Editing a minibinder against a Moraxella adhesin-like protein

The target is the surface-adhesin protein E-like domain-containing protein from Moraxella.

Target sequence: MKKFILASLLLASGQMALAANWVSTGISSDVLKETIEVDYDSISAYHFNSYDKDSYYVTAWVKTDFPTAQELSTGKLFRQAKSLWYVDCLGKRVTWGDTVYYGSNGDVVGSIKKSYVNTHSSSNWWDRVRADTIGEDVSEFICGVYDTKSKS

Starting binder: RRGRLSKEELEEIFERKAKLIEEEYIEEIKKAGSSSKEKLKKLLKKFEKKLKDLEDEVYFNYKFLA

Computed backbone of the complex, before any changes:
């Protein structure tokens, strides 16, 4: 009669699988030929000041796949990274939260965990988005998708 | 024809952020005062971990994502 326990397990697994919606950015460098995707469902905004709705940053998970293995400082090799981007769209600034590095078999081979990311508007942790970089293109993609989402 | 940060630009970013991490570490040491060896070892390990993570973030991750 009741399959509640099985349904709960399936829903929990399904929820985690449905939490990611990777969309291609079409952005790549000529050097690395990497594939860059953004998790559409992870895109959220946070206000620097609750009284100024135009003063905010956007967060999004970004997944990068490399055709050639890349090397961590530990010597371990990875072919995929997932990073949490913080993008100050008007200020043209970026900072990063957690990052997870995956080997060719899908195992985690390294990670950066940040229990705190200083996103204060005056924080020295923000980096300027630089012209003619992948970071510029990805930042603009994230901000454009958020803008579209917020108007629907 | 998207450019990447030069080696010099990456080193500048690393040095700037490493200084922020070092300043935090120095303040934590000052607050610890005459703490036990165990607490000081924890603070040192935390500092070393942050610098190692920064290296990967700046020289490998940032290089490929920015």
């Amino acid at each position: 009669m009741k399959k509640f326990i099985l349904a709960s397990l399936l829903l929990a697994s399904g929820q985690m699988a449905l939490a990611a919606n990777w969309v291609s950015t079409g952005i790549s460098s000529d050097v690395l030929k990497e594939t860059i995707e953004v998790d559409y469902d992870s895109i959220s905004a946070y206000h620097f000041n609750s009284y100024d709705k135009d003063s905010y940053y956007v967060t999004a998970w970004v997944k990068t796949d490399f055709p050639t293995a890349q090397e961590l400082s530990t010597g371990k090799l990875f072919r995929q990274a997932k990073s949490l981007w913080y993008v100050d769209c008007l200020g043209k600034r970026v900072t990063w939260g957690d990052t997870v590095y995956y080997g060719s078999n899908g195992d985690v081979v390294g990670s950066i965990k940040k229990s705190y990311v200083n996103t204060h508007s005056s924080s020295n942790w923000w980096d300027r988005v630089r012209a003619d970089t992948i970071g510029e293109d990805v930042s603009e993609f994230i901000c454009g998708v958020y803008d579209t989402k917020s108007k629907s | 024809r998207r450019g990447r940060l030069s080696k010099e630009e990456l080193e500048e970013i690393f040095e700037r952020k490493a200084k922020l991490i070092e300043e935090e570490y120095i303040e934590e040491i000052k607050k610890a005062g005459s703490s036990s060896k165990e607490k000081l070892k924890k603070l040192l390990k935390k500092f070393e971990k942050k610098l190692k993570d920064l290296e990967d973030e700046v020289y490998f991750n940032y290089k490929f994502l920015a």

The structures and the effects of each edit are computed predictions, not measurements.

The first trial makes two binder edits, K49T and L65H. K49 grazes target S111, while L65 rests against target T64 and W85 and forms a backbone hydrogen bond with G135. Predicted binding is about the same, so the starting design remains the baseline. H65 hydrogen-bonds to T64 and keeps the W85 and G135 contacts, which probably lets it stand in for leucine. T49 makes no lasting contact.

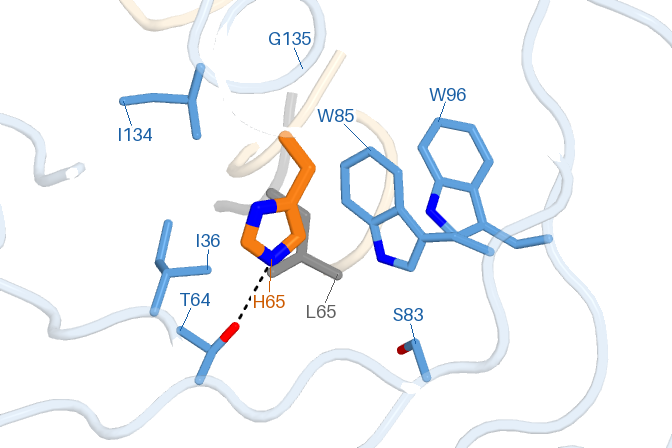
L65H, with the old side chain gray, the new one orange, and target residues including T64, W85 and G135 blue. These views use one predicted model apiece and draw its polar contacts as dashes; the discussion ignores those that don't recur across predictions.

Trial 2, A66S, changes the last residue, whose backbone also bonds to target G135. The edit is predicted to make little difference and is dropped. Serine loses that bond and only brushes target T133 and I134, suggesting that the terminal bond is dispensable.

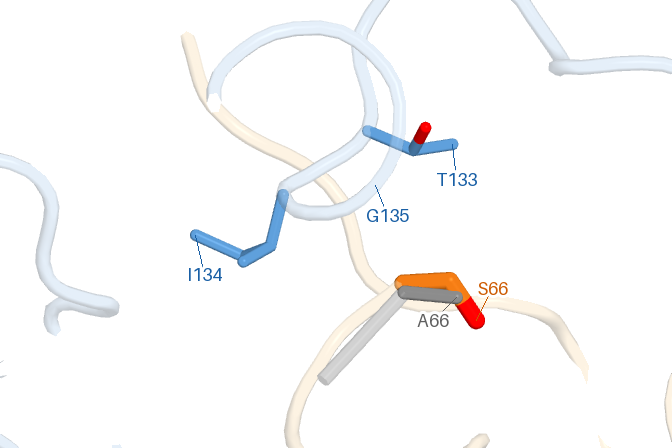
A66S beside target T133, I134 and G135.

Trial 3 pairs R2L with K17G. R2, in the opening loop, lies against target I134 and forms a salt bridge with D137. K17, in the first helix, bridges to target D127, touches W125 and bonds to its backbone. The pair is predicted to weaken binding and is discarded. Both salt bridges vanish, and binder L20 and I21 also leave W125. Lost charge pairing and glycine's tendency to loosen helices could each contribute.

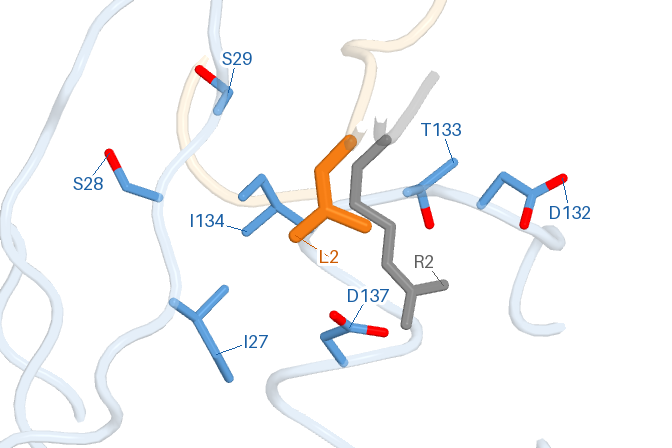
R2L near target D132, I134 and D137.

In trial 4, N61V replaces a second-helix asparagine that lightly touches target S83 and T99. Predicted binding holds level, and the baseline stands. Valine settles against target Y101, apparently a fair exchange for marginal polar contacts.

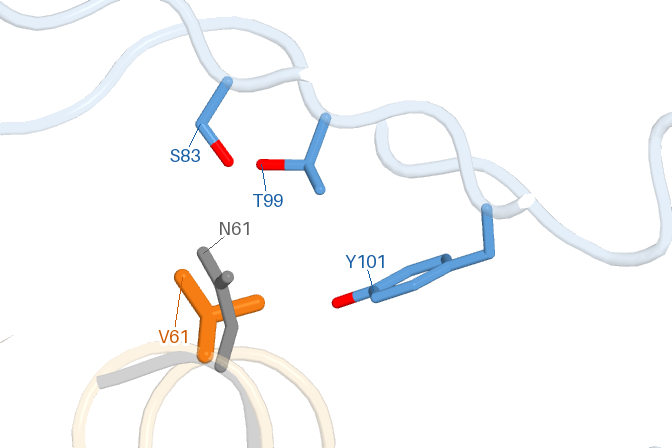
N61V with target S83, T99 and Y101.

Trial 5 combines R16Q, D53Y and L65N. R16 pairs with target D127 and bonds to the N124 backbone, D53 leans on target I112, and L65 sits against target T64 and W85. Binding is predicted to weaken, so none is kept. Q16 loses contact, Y53 only skims the target, and N65 trades T64 for target W96. A small polar residue may suit those tryptophans poorly, but no edit is isolated.

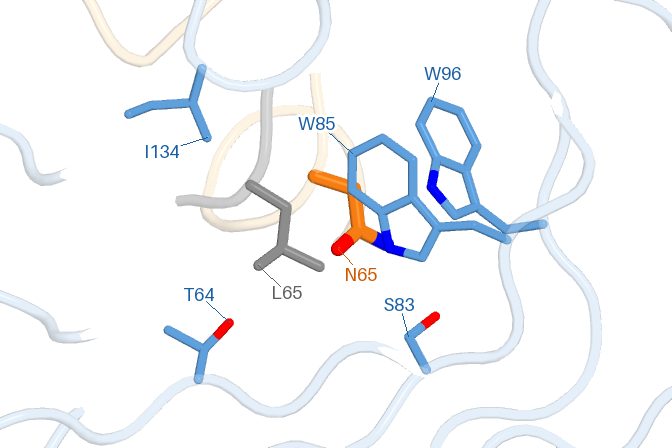
L65N among target T64, W85 and W96.

Trial 6 tries R2K and D56L. R2 bridges to target D137, and D56 hydrogen-bonds to target S73. With no appreciable change in predicted binding, the baseline stays. Lysine preserves the bridge, while leucine meets target L72 and I112, so nonpolar packing may offset the lost S73 bonds.

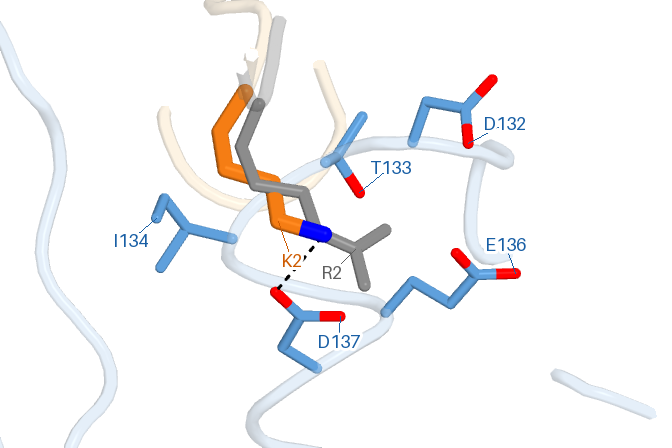
R2K near target I134, E136 and D137.

Trial 7 makes R4M in the opening loop, where arginine only brushes target S29, L32, E34 and I134. This edit is predicted to strengthen binding and enters the baseline. Methionine lies against target V31, and binder D56 gains packing with target S73. A flexible nonpolar side chain probably suits valine better than a charged one does.

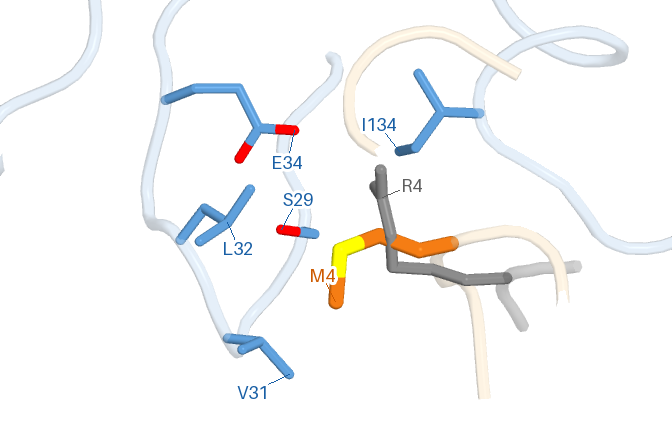
R4M with target S29, V31, L32, E34 and I134.

Trial 8, K30R, alters a first-helix residue with no lasting target contact. Predicted binding is essentially unchanged, and lysine stays. Arginine makes no contact either, which likely explains the indifference.

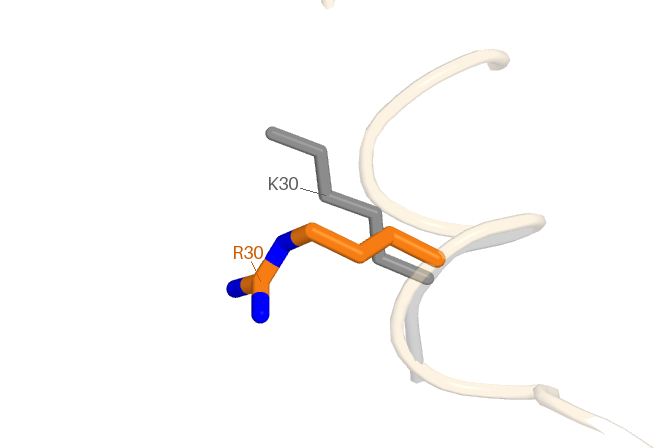
K30R, with no target residue near enough to draw.

Trial 9 brings together L20F, F60L and N61K. L20 touches target N124 and W125, F60 touches target E71 and L72, and N61 now bonds to target S83. The set is predicted to weaken binding and is rejected. F20 keeps the same partners, L60 moves to target F78, and K61 adds target T99 and W96. Losing an aromatic ring or partly burying a charge might be costly, but the contacts do not settle it.

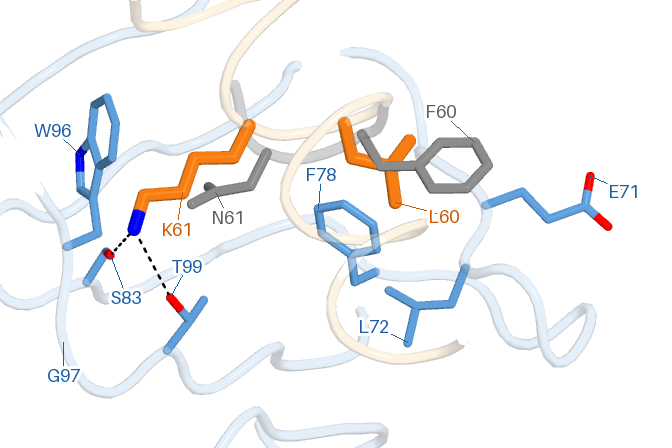
F60L and N61K with target L72, F78, S83, W96 and T99.

Trial 10 makes R2K, K52S and E57W. R2 now bridges to target D132, E136 and D137, K52 grazes target S73, and E57 pairs with target K114. The prediction is weaker binding, leaving the baseline intact. Of the three bridges, K2 retains only D137, and S52 loses contact. W57 spreads across target W96, I112, K114 and W125, but this packing may not repay the lost salt bridges.

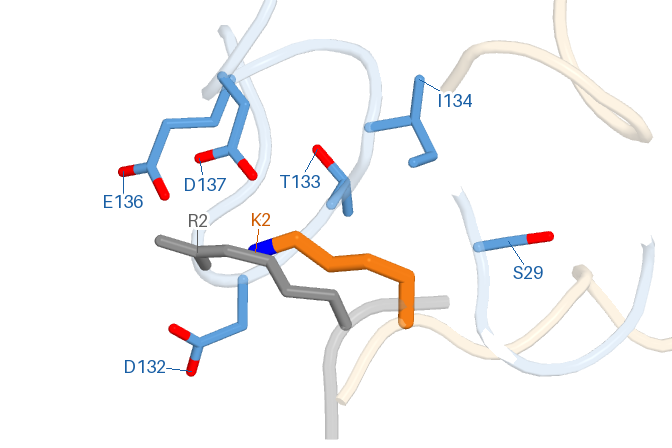
R2K beside target D132, E136 and D137.

Trial 11, R16E, reverses the charge of a residue that pairs with target D127 and bonds to the N124 and W126 backbones. Predicted binding hardly moves, and the edit is not adopted. Glutamate loses these links and sits near the like-charged D127, so the arginine's contacts apparently contribute little overall.

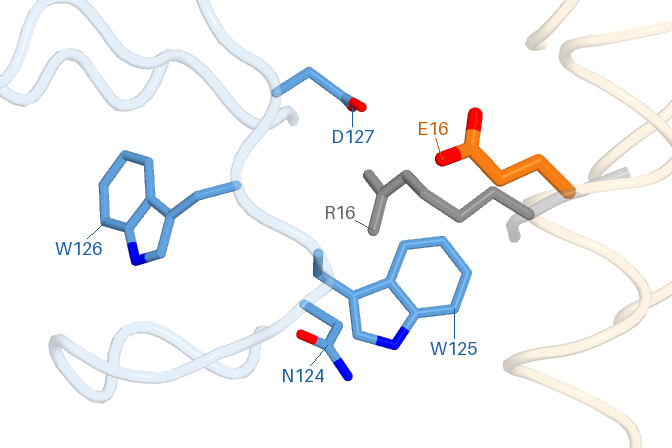
R16E with target N124, W125, W126 and D127.

Trial 12 introduces K19G, I21L and K63R. I21 rests on target W125, while neither lysine holds a target contact. Together they are predicted to strengthen binding, and all three join the baseline. L21 stays on W125, binder E24 gains a hydrogen bond to that tryptophan, and R63 bonds to target Q70. G19 remains out of contact. The new bonds may explain the gain, though no single edit can be credited.

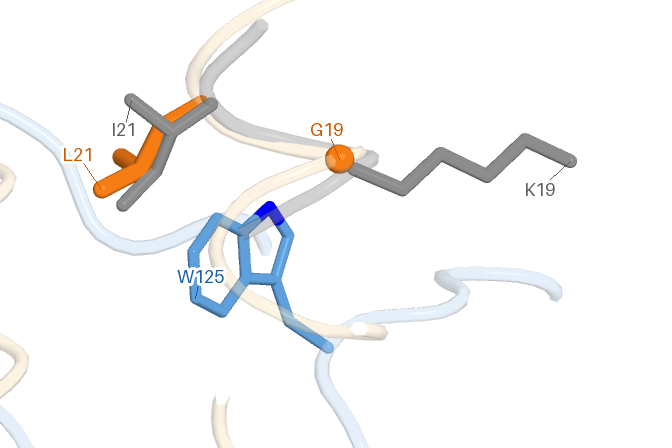
I21L and K19G with target W125.

Trial 13 couples L10K with R16E. L10 has no stable target contact, and R16 engages target D127 and the N124 backbone. The pair is predicted to strengthen binding greatly and is carried forward. Local contacts do not explain this, since K10 stays off the target and E16 again lies near D127. However, the binder shifts, bringing its F60 against target T64 and A81 and its Y59 into a hydrogen bond with target Q70. This reseating is the likely benefit. R16E alone was neutral on an earlier baseline, so the gain may depend on L10K or on the combination of edits.

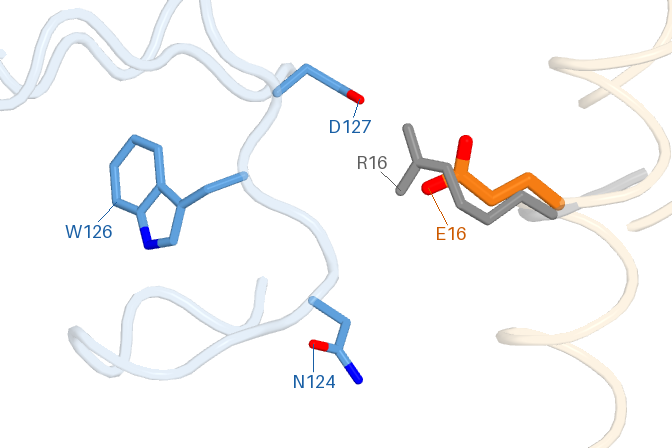
R16E near target N124, W126 and D127.

In trial 14, N61I replaces an asparagine that now bonds to target S83 and T99 and touches W96. Binding is predicted to stay about level, so asparagine remains. Isoleucine keeps only W96, suggesting that the two hydrogen bonds are not essential.

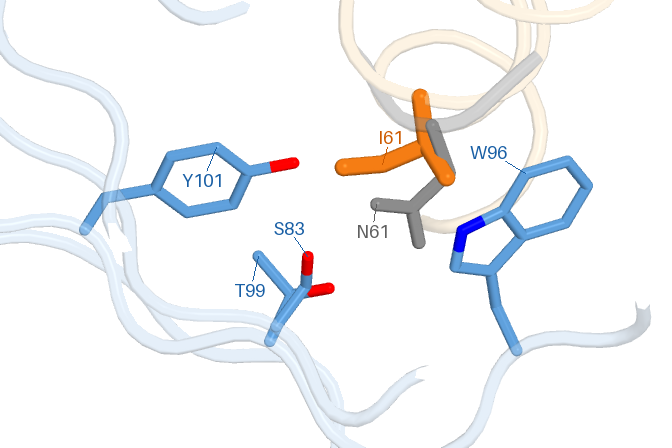
N61I among target S83, W96, T99 and Y101.

Trial 15 combines L21A, E57D and N61H. L21 touches target W125, E57 meets target I112 and K114, and N61 contacts target S83, W96 and T99. These edits are predicted to weaken binding and are set aside. All three positions keep their partners, but binder Y59 loses target Q70, and binder F60 leaves target T64 and T99. The altered side-chain sizes may disturb the seating of the second helix.

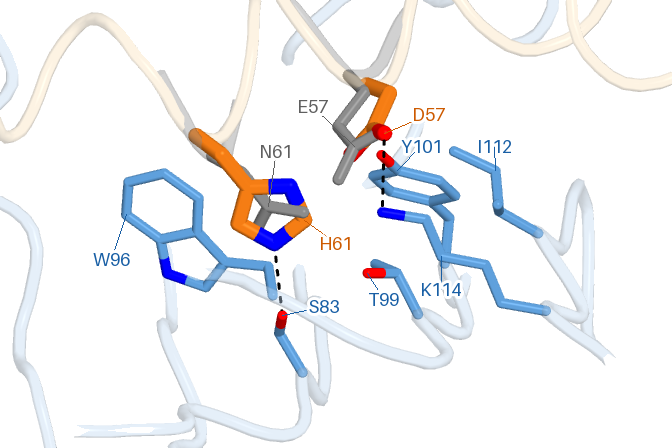
N61H and E57D with target S83, W96, T99, I112 and K114.

Trial 16, Y62F, removes the hydroxyl from a ring lying against target W96. Predicted binding is much the same, and tyrosine stays. Phenylalanine keeps the contact, so the ring probably matters more than the hydroxyl.

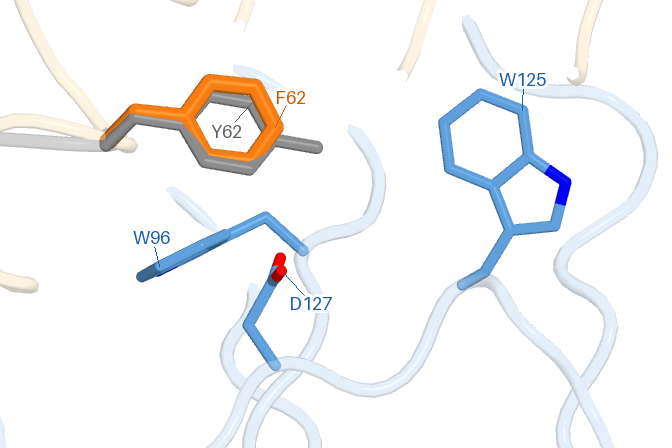
Y62F with target W96, W125 and D127.

The best design is therefore the baseline from trial 13, carrying R4M, L10K, R16E, K19G, I21L and K63R. It is predicted to bind far more strongly than the start, and its interface is modelled with confidence.

Final binder: RRGMLSKEEKEEIFEEKAGLLEEEYIEEIKKAGSSSKEKLKKLLKKFEKKLKDLEDEVYFNYRFLA

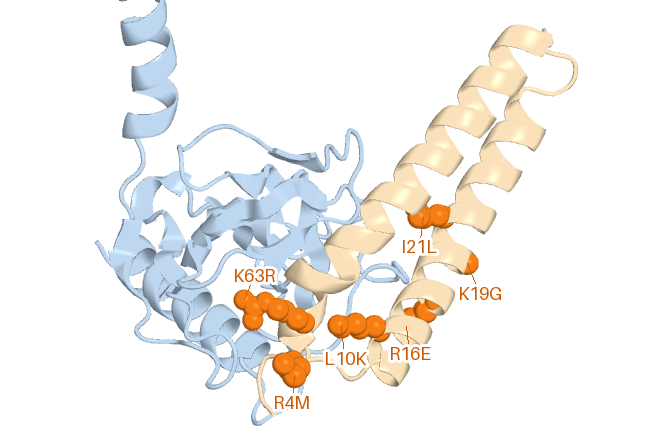
The final complex, with the target pale blue, the binder pale orange and the changed side chains as orange spheres.

The predictions favor a binder whose second helix ends in large nonpolar side chains. F60 covers target T64, F66, A81 and Y101, while Y62 and L65 meet target W96. F64 sits among target I36, W85, I134 and V138, with a backbone bond to G135. Polar contacts surround this core, joining binder D56, E57, Y59 and R63 to target S73, K114, Q70 and E34, respectively. The first helix gathers K17, L20, L21 and E24 around target W125. Positive residues at binder positions 2 and 17 complement target D137 and D127, and methionine at position 4, against target V31, is the one individually isolated gain.

Binder position 16 needs no positive charge, and position 61 tolerates valine or isoleucine. The predictions disfavor combinations that strip the charges at 2 and 17, replace E57, shrink L21 or F60, or put lysine or histidine at 61 or asparagine at 65. Each of those warnings comes from edits made together, so it applies most firmly to the set that was tried.